# A minibinder against Crossiella EspC

The target is the excreted virulence factor EspC (type VII ESX diderm) from Crossiella, or possibly one domain of it.

Target sequence: MTADKFTTRSAELERYAATLARIGEGLSRQAATAAGIQLGHEAYGVIGTQFAGDLNKQASEARARIEDGAQGLQDVAKSLKDAALTYQDAEDAVRDSFDGKK

Starting binder sequence: MSRRERRAVLEAEMIVVLLRMASVAESIREVAKAGAAGGPPPDPEELRSAERALDALGDRLEKLSERLEELEEEERRRRRR

Here is the predicted structure of the unmutated complex.
């Protein structure tokens, strides 16, 4: 595999990593936007207080799943970036070996 | 539709939006994990499509939040009369 092919693959991996990191960051922001909202408050009366509790629990669980997904995407993005750098370092080392020889 | 009913509909829609966002996020994570573990890399168009879907869900979430805030302000104003 030529140096140009390794460089192209490294750049592709970095683009994927950046996309996943951006999506993860956006998900974290969306979850934070929803975190301050109380559902079912006052509109439901006494019986509705139990219902409001259930709604807020469901919202909290969904937000937690979103944040877990966001963190997972950021973790994968880091792994892809590390792989891209490893690819680049190995390709640089091979190229430097050839260039250093006559 | 009564104010109570309008609020309940908005709150139900917010739950649905959050659940869909969670599902899409988990799906993207699993596809990305498989690619990082040596499987085929994710289709770039699939990632862009998922990103667009999440952006649309995020916009709906913001609009629902705004509508709920408007209903809360309307109730506060009516109480002060």
């Amino acid at each position: 595999m030529t140096a140009d092919k390794f460089t192209t693959r490294s750049a592709e991996l970095e683009r994927y990593a950046a996309t996943l990191a951006r999506i993860g960051e956006g998900l974290s922001r969306q979850a934070a936007t929803a975190a301050g909202i109380q559902l079912g408050h006052e509109a439901y009366g006494v019986i509705g207080t139990q219902f409001a509790g259930d709604l807020n629990k469901q919202a909290s669980e969904a937000r937690a799943r979103i944040e877990d997904g966001a963190q997972g995407l950021q973790d994968v993005a880091k792994s892809l970036k590390d792989a891209a750098l490893t690819y680049q370092d190995a390709e640089d080392a091979v190229r430097d070996s050839f260039d250093g020889k006559k | 539709m009564s104010r109570r009913e309008r609020r309940a509909v908005l709150e139900a829609e917010m739950i649905v939006v959050l659940l869909r966002m969670a599902s899409v996020a988990e799906s993207i994570r699993e596809v990305a994990k498989a690619g990082a573990a040596g499987g085929p890399p994710p289709d770039p168009e699939e990632l862009r499509s998922a990103e667009r879907a999440l952006d649309a869900l995020g916009d709906r979430l913001e609009k629902l939040s705004e509508r709920l805030e408007e209903l809360e302000e309307e109730e506060r104003r009516r109480r002060r009369r």

All structures and binding outcomes here are computed predictions, not measurements.

## The two helices and their connecting loop

The first mutant changes binder methionine 21 to isoleucine, and predicted engagement of the target intensifies. Both side chains sit on the first helix and rest against target Gln30 and Ile66, while binder Leu18 gains a contact with target Ala34. The stiffer, branched isoleucine may fit the same site more snugly. This mutant becomes the baseline.

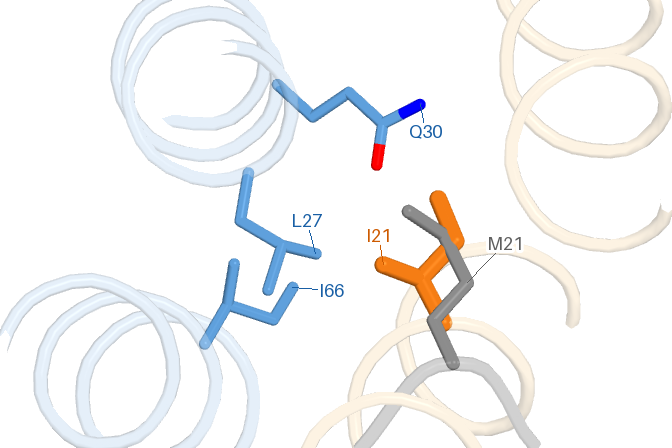
Binder methionine 21 (gray, old) to isoleucine (orange, new), with target Leu27, Gln30 and Ile66 in blue. Each close-up shows one of several predicted models, with close polar atoms joined by dashes; the text goes by what most predictions agree on, which may be fewer bonds.

The set of arginine 4 to isoleucine, alanine 25 to isoleucine, proline 41 to phenylalanine and leucine 47 to glutamine underperforms the baseline in predicted binding. Binder Ile25 and the loop's Phe41 both reach more of the target, the latter touching target Arg9, Glu12, Leu13 and Tyr16. On the second helix, however, Gln47 keeps target Tyr16 but loses Thr19 and Leu20. A polar amide may suit that patch poorly, though no mutation is isolated.

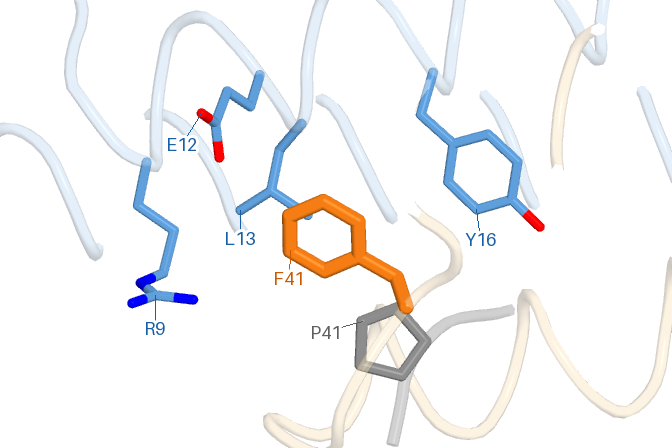
Binder proline 41 to phenylalanine, with target Arg9, Glu12, Leu13 and Tyr16.

Against the baseline, the glutamate 51 to tyrosine mutant is predicted to bind far more weakly. This second-helix position still lies against target Ile23, but its salt bridge to target Arg22 disappears. A neutral ring cannot replace the carboxylate's charge, which probably explains the loss.

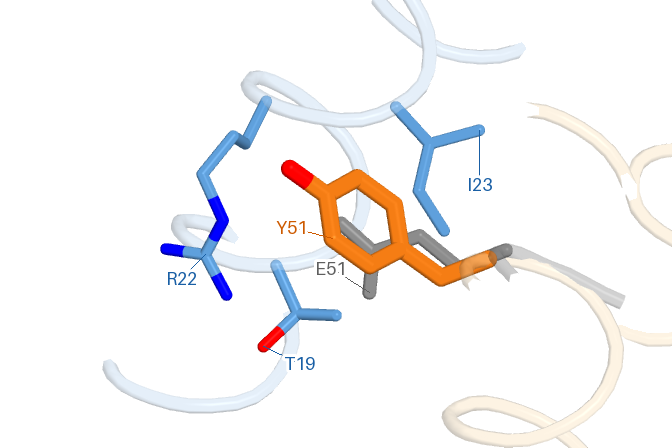
Binder glutamate 51 to tyrosine, with target Thr19, Arg22 and Ile23.

## The first helix, from the target's loop to its Arg65

If alanine 8 is changed to isoleucine, binding is expected to stay about flat. The larger side chain meets the same target residues, Ala43 and Val46, so its bulk finds no new partner. Elsewhere, binder Pro41 loses contact with target Tyr16. The baseline is retained.

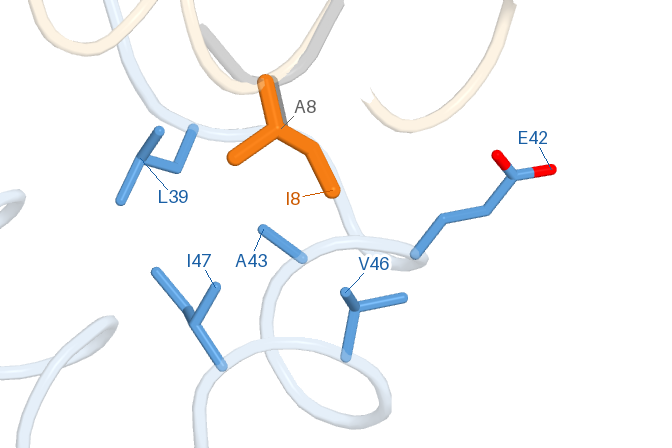
Binder alanine 8 to isoleucine, with target Ala43, Val46 and their neighbours.

Together, arginine 4 to tryptophan, glutamate 11 to lysine, leucine 19 to aspartate and glutamate 26 to lysine make modelled binding far worse. Binder Glu11 normally leans on target Leu39 and hydrogen bonds to the backbone of target Gly40, whereas lysine only grazes that loop. Binder Lys26 gives up the salt bridge to target Arg65. Binder Asp19 pairs with that arginine instead, and Trp4 finds target Leu39, Tyr44 and Phe51, but the two charge reversals plausibly outweigh these gains.

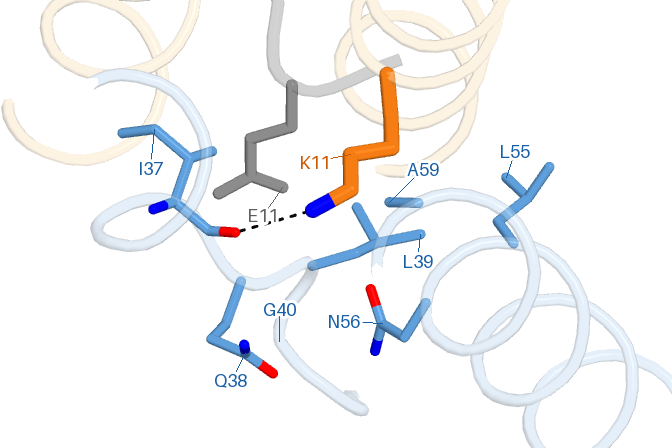
Binder glutamate 11 to lysine, with target Ile37, Gln38, Leu39 and Gly40.

Alanine 12 to isoleucine, placed in the baseline, leaves predicted binding about where it was. The alanine only brushes target Leu39, while isoleucine settles against target Ile47. This added hydrophobic contact seems to be worth little.

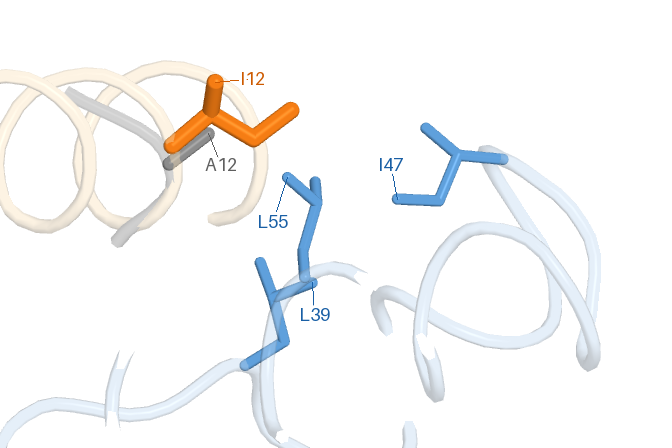
Binder alanine 12 to isoleucine, with target Leu39, Ile47 and Leu55.

With arginine 4 changed to glutamate, computed engagement persists essentially unchanged. The arginine hardly reaches target Glu42 and Val46, and the glutamate lies against Glu42 despite their like charges. Tolerance of a charge reversal suggests that this end of the helix is peripheral.

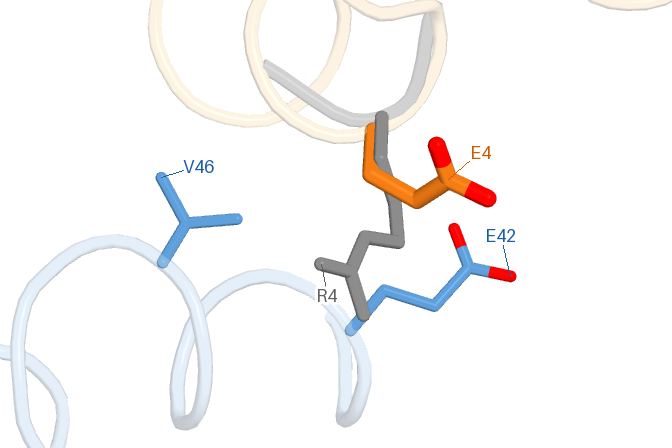
Binder arginine 4 to glutamate, with target Glu42 and Val46.

The glutamate 26 to aspartate mutant roughly matches the baseline in predicted binding. The shorter acid gives up packing against target Arg65 but preserves the salt bridge, so charge may matter more than length here. Binder Leu18 gains target Arg63, and binder Arg29 loses target Gly72. The baseline still carries only the Ile21 mutation.

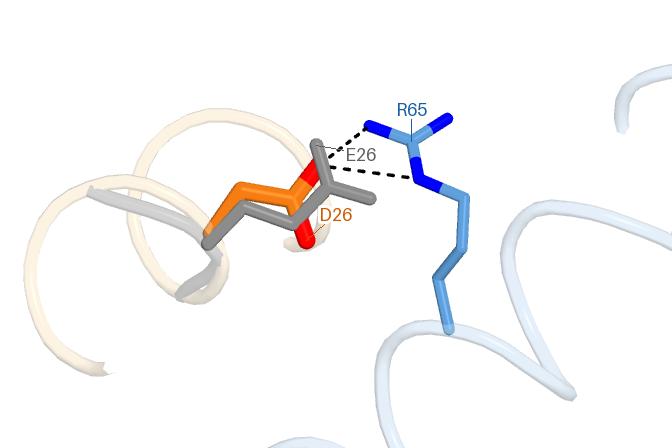
Binder glutamate 26 to aspartate, with target Arg65.

## The face of the target's helices

Compared with the baseline, a mutant combining arginine 4 to glutamine, leucine 18 to phenylalanine, alanine 32 to isoleucine and leucine 54 to tyrosine is predicted to bind more weakly. Binder Phe18 spreads across both target helices, Ile32 adds target Tyr16 and Thr19, and Tyr54 makes new hydrogen bonds. Yet binder Glu11 loses its bond to target Gly40, and binder Ile28 leaves target Leu73. The added bulk may shift the helices enough to disturb contacts elsewhere.

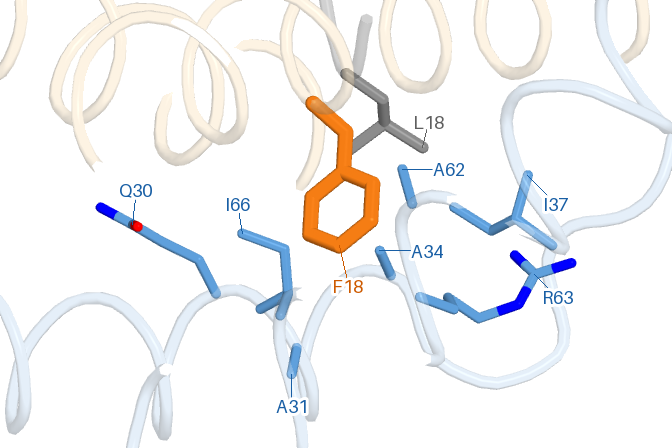
Binder leucine 18 to phenylalanine, with target Gln30, Ala31, Ala34, Ile37, Ala62, Arg63 and Ile66.

If arginine 4 to lysine, alanine 25 to glutamate, alanine 32 to glycine and leucine 47 to methionine are applied, predicted binding goes down. Binder Gly32 and Met47 only skim target Leu20, which their predecessors hold closely, and position 47 also loses target Tyr16. Binder Glu25 puts a charge against the hydrophobic target Leu27. Either looser packing or that mismatch could be responsible.

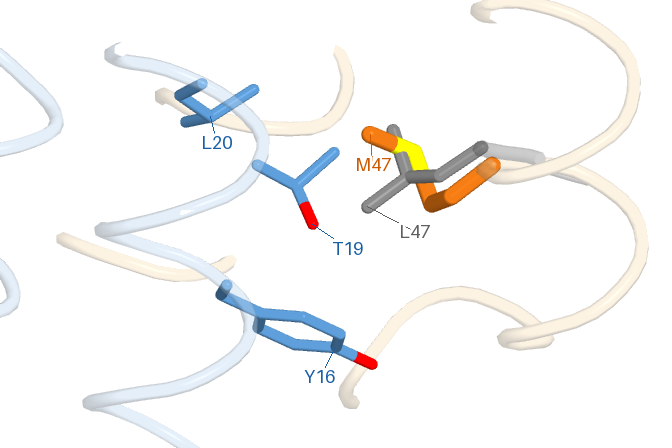
Binder leucine 47 to methionine, with target Tyr16, Thr19 and Leu20.

## Around target Leu39, Val46 and Leu55

Alanine 8 to tryptophan, glutamate 11 to valine, isoleucine 15 to tyrosine and isoleucine 28 to lysine jointly make computed binding far worse. Binder Val11 touches target Leu39 and Leu55, but its side chain cannot hydrogen bond to Gly40. Binder Tyr15 bonds to target Gln58 while abandoning Gln38 and Leu39, and binder Lys28 nearly lets go of target Leu73. A poorer hold on the target's loop is one likely contributor.

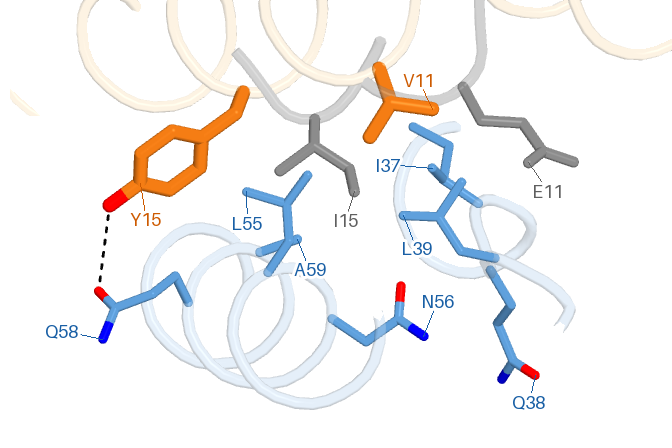
Binder isoleucine 15 to tyrosine and glutamate 11 to valine, with target Gln38, Leu39, Leu55 and Gln58.

Introducing glutamate 5 to arginine leaves expected binding near that of the baseline. Either side chain rests on target Val46, presumably through its carbon stem, which would make the charge unimportant. Binder Pro41 again loses target Tyr16 without evident cost.

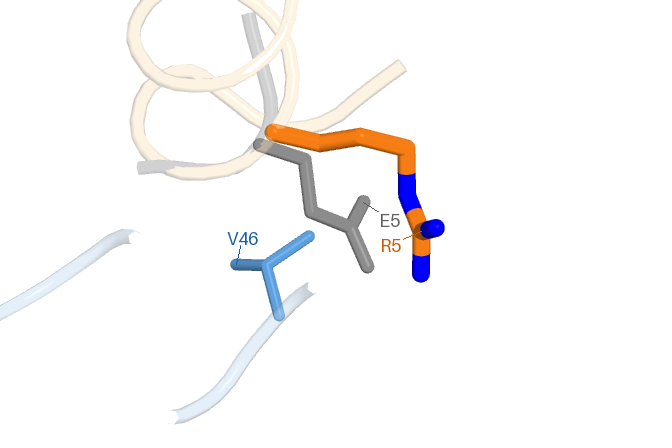
Binder glutamate 5 to arginine, with target Val46.

With alanine 8 to glycine, glutamate 11 to isoleucine, isoleucine 15 to tyrosine and glutamate 26 to aspartate, predicted engagement wanes sharply. Binder Gly8 loses target Ala43 and Val46, Ile11 lacks the bond to target Gly40, and Tyr15 again trades the loop for target Gln58. Since binder Asp26 is tolerated alone and keeps its salt bridge, suspicion falls on the other three mutations.

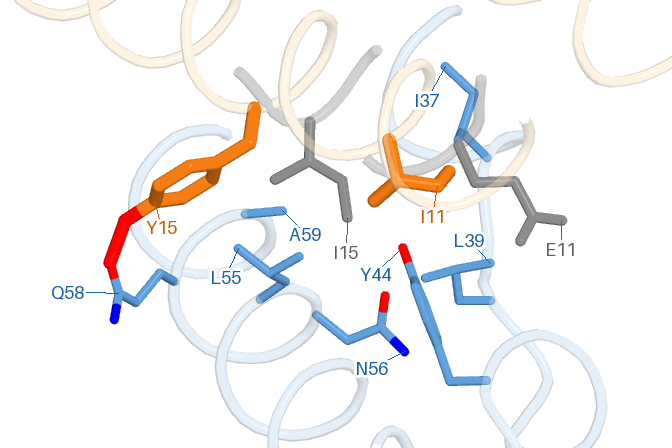
Binder isoleucine 15 to tyrosine and glutamate 11 to isoleucine, with target Leu39, Leu55, Gln58 and Ala59.

The alanine 12 to valine mutant stands about level with the baseline in modelled binding. Valine makes only glancing contact with target Leu39, Ile47 and Leu55, while binder Leu18 gains target Ala62 and Ile66. As with isoleucine, position 12 appears to have spare room that offers little reward. The baseline is unchanged.

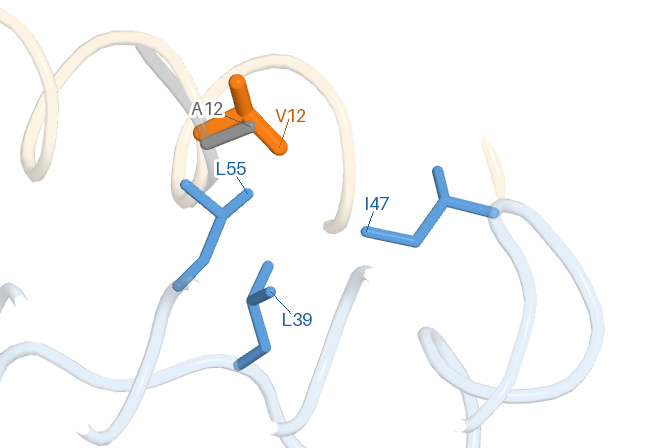
Binder alanine 12 to valine, with target Leu39, Ile47 and Leu55.

## The middle and far end of the first helix

Set against the baseline, the mutant with alanine 8 to isoleucine, leucine 10 to isoleucine, leucine 18 to valine and arginine 29 to leucine is predicted to bind more tightly. Binder Leu29 keeps target Gly72 and adds Leu73, a nonpolar surface that should suit leucine better than arginine. Binder Val18 retains target Ala34 and Ile37, Ile8 keeps its partners, and Ile10 has no lasting target contact. Leu29 offers the most visible explanation but is not tested alone. All four mutations enter the baseline.

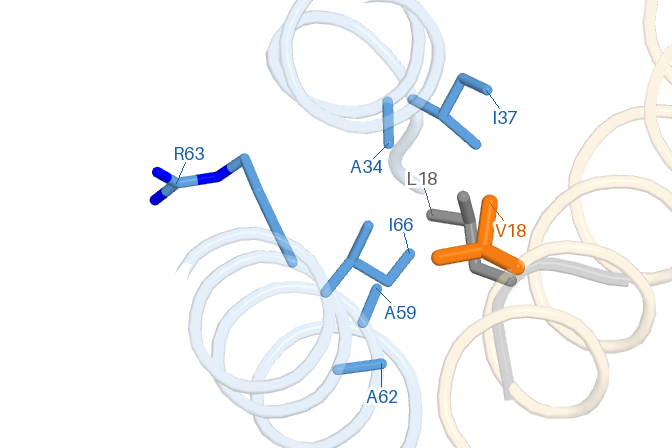
Binder leucine 18 to valine, with target Ala34, Ile37, Ala59, Ala62, Arg63 and Ile66.

If alanine 22 to asparagine, alanine 25 to serine, leucine 29 to isoleucine and proline 42 to histidine are applied to this new baseline, predicted binding stays about flat. Binder Asn22 keeps target Ala62, Arg65 and Ile66, Ser25 keeps target Leu27, and Ile29 keeps target Leu73. Binder His42 adds hydrogen bonds to target Tyr16, perhaps offsetting losses that include the bond from binder Glu11 to target Gly40. These mutations are not carried forward.

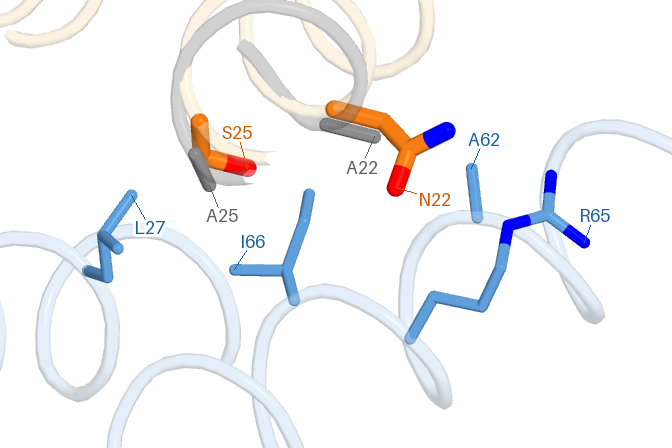
Binder alanine 22 to asparagine and alanine 25 to serine, with target Leu27, Ala62, Arg65 and Ile66.

## The whole interface

The best design carries Ile8, Ile10, Val18, Ile21 and Leu29. It is predicted to bind far better than the starting design, with a confidently modelled interface.

Final binder sequence: MSRRERRIVIEAEMIVVVLRIASVAESILEVAKAGAAGGPPPDPEELRSAERALDALGDRLEKLSERLEELEEEERRRRRR

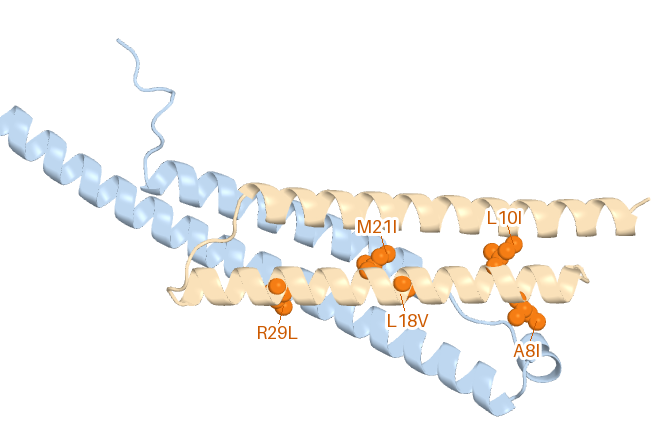
The final complex, with the target pale blue, the binder pale orange and the side chains that differ from the start as orange spheres.

The predictions favor moderately sized aliphatic side chains along the binder's first helix: Ile15 against target Leu39 and Leu55, Val18 against Ala34 and Ile37, Ile21 against Gln30 and Ile66, and Ile28 and Leu29 against Leu73. On the second helix they favor Leu47 against target Tyr16, Thr19 and Leu20. Of these, only Ile21 is supported by an isolated mutation.

They also favor acids at the binder's polar contacts, most clearly Glu51 opposite target Arg22. Combined mutants suggest keeping binder Glu11 beside target Gly40, and an acid of either length at position 26 for target Arg65. Binder positions 4, 5, 8 and 12 tolerate the single changes tried. Tyrosine at 51 is best avoided, as, less certainly, are aromatics at 15, 18 and 54, glycine at 8 or 32, and charges at 25 or 28.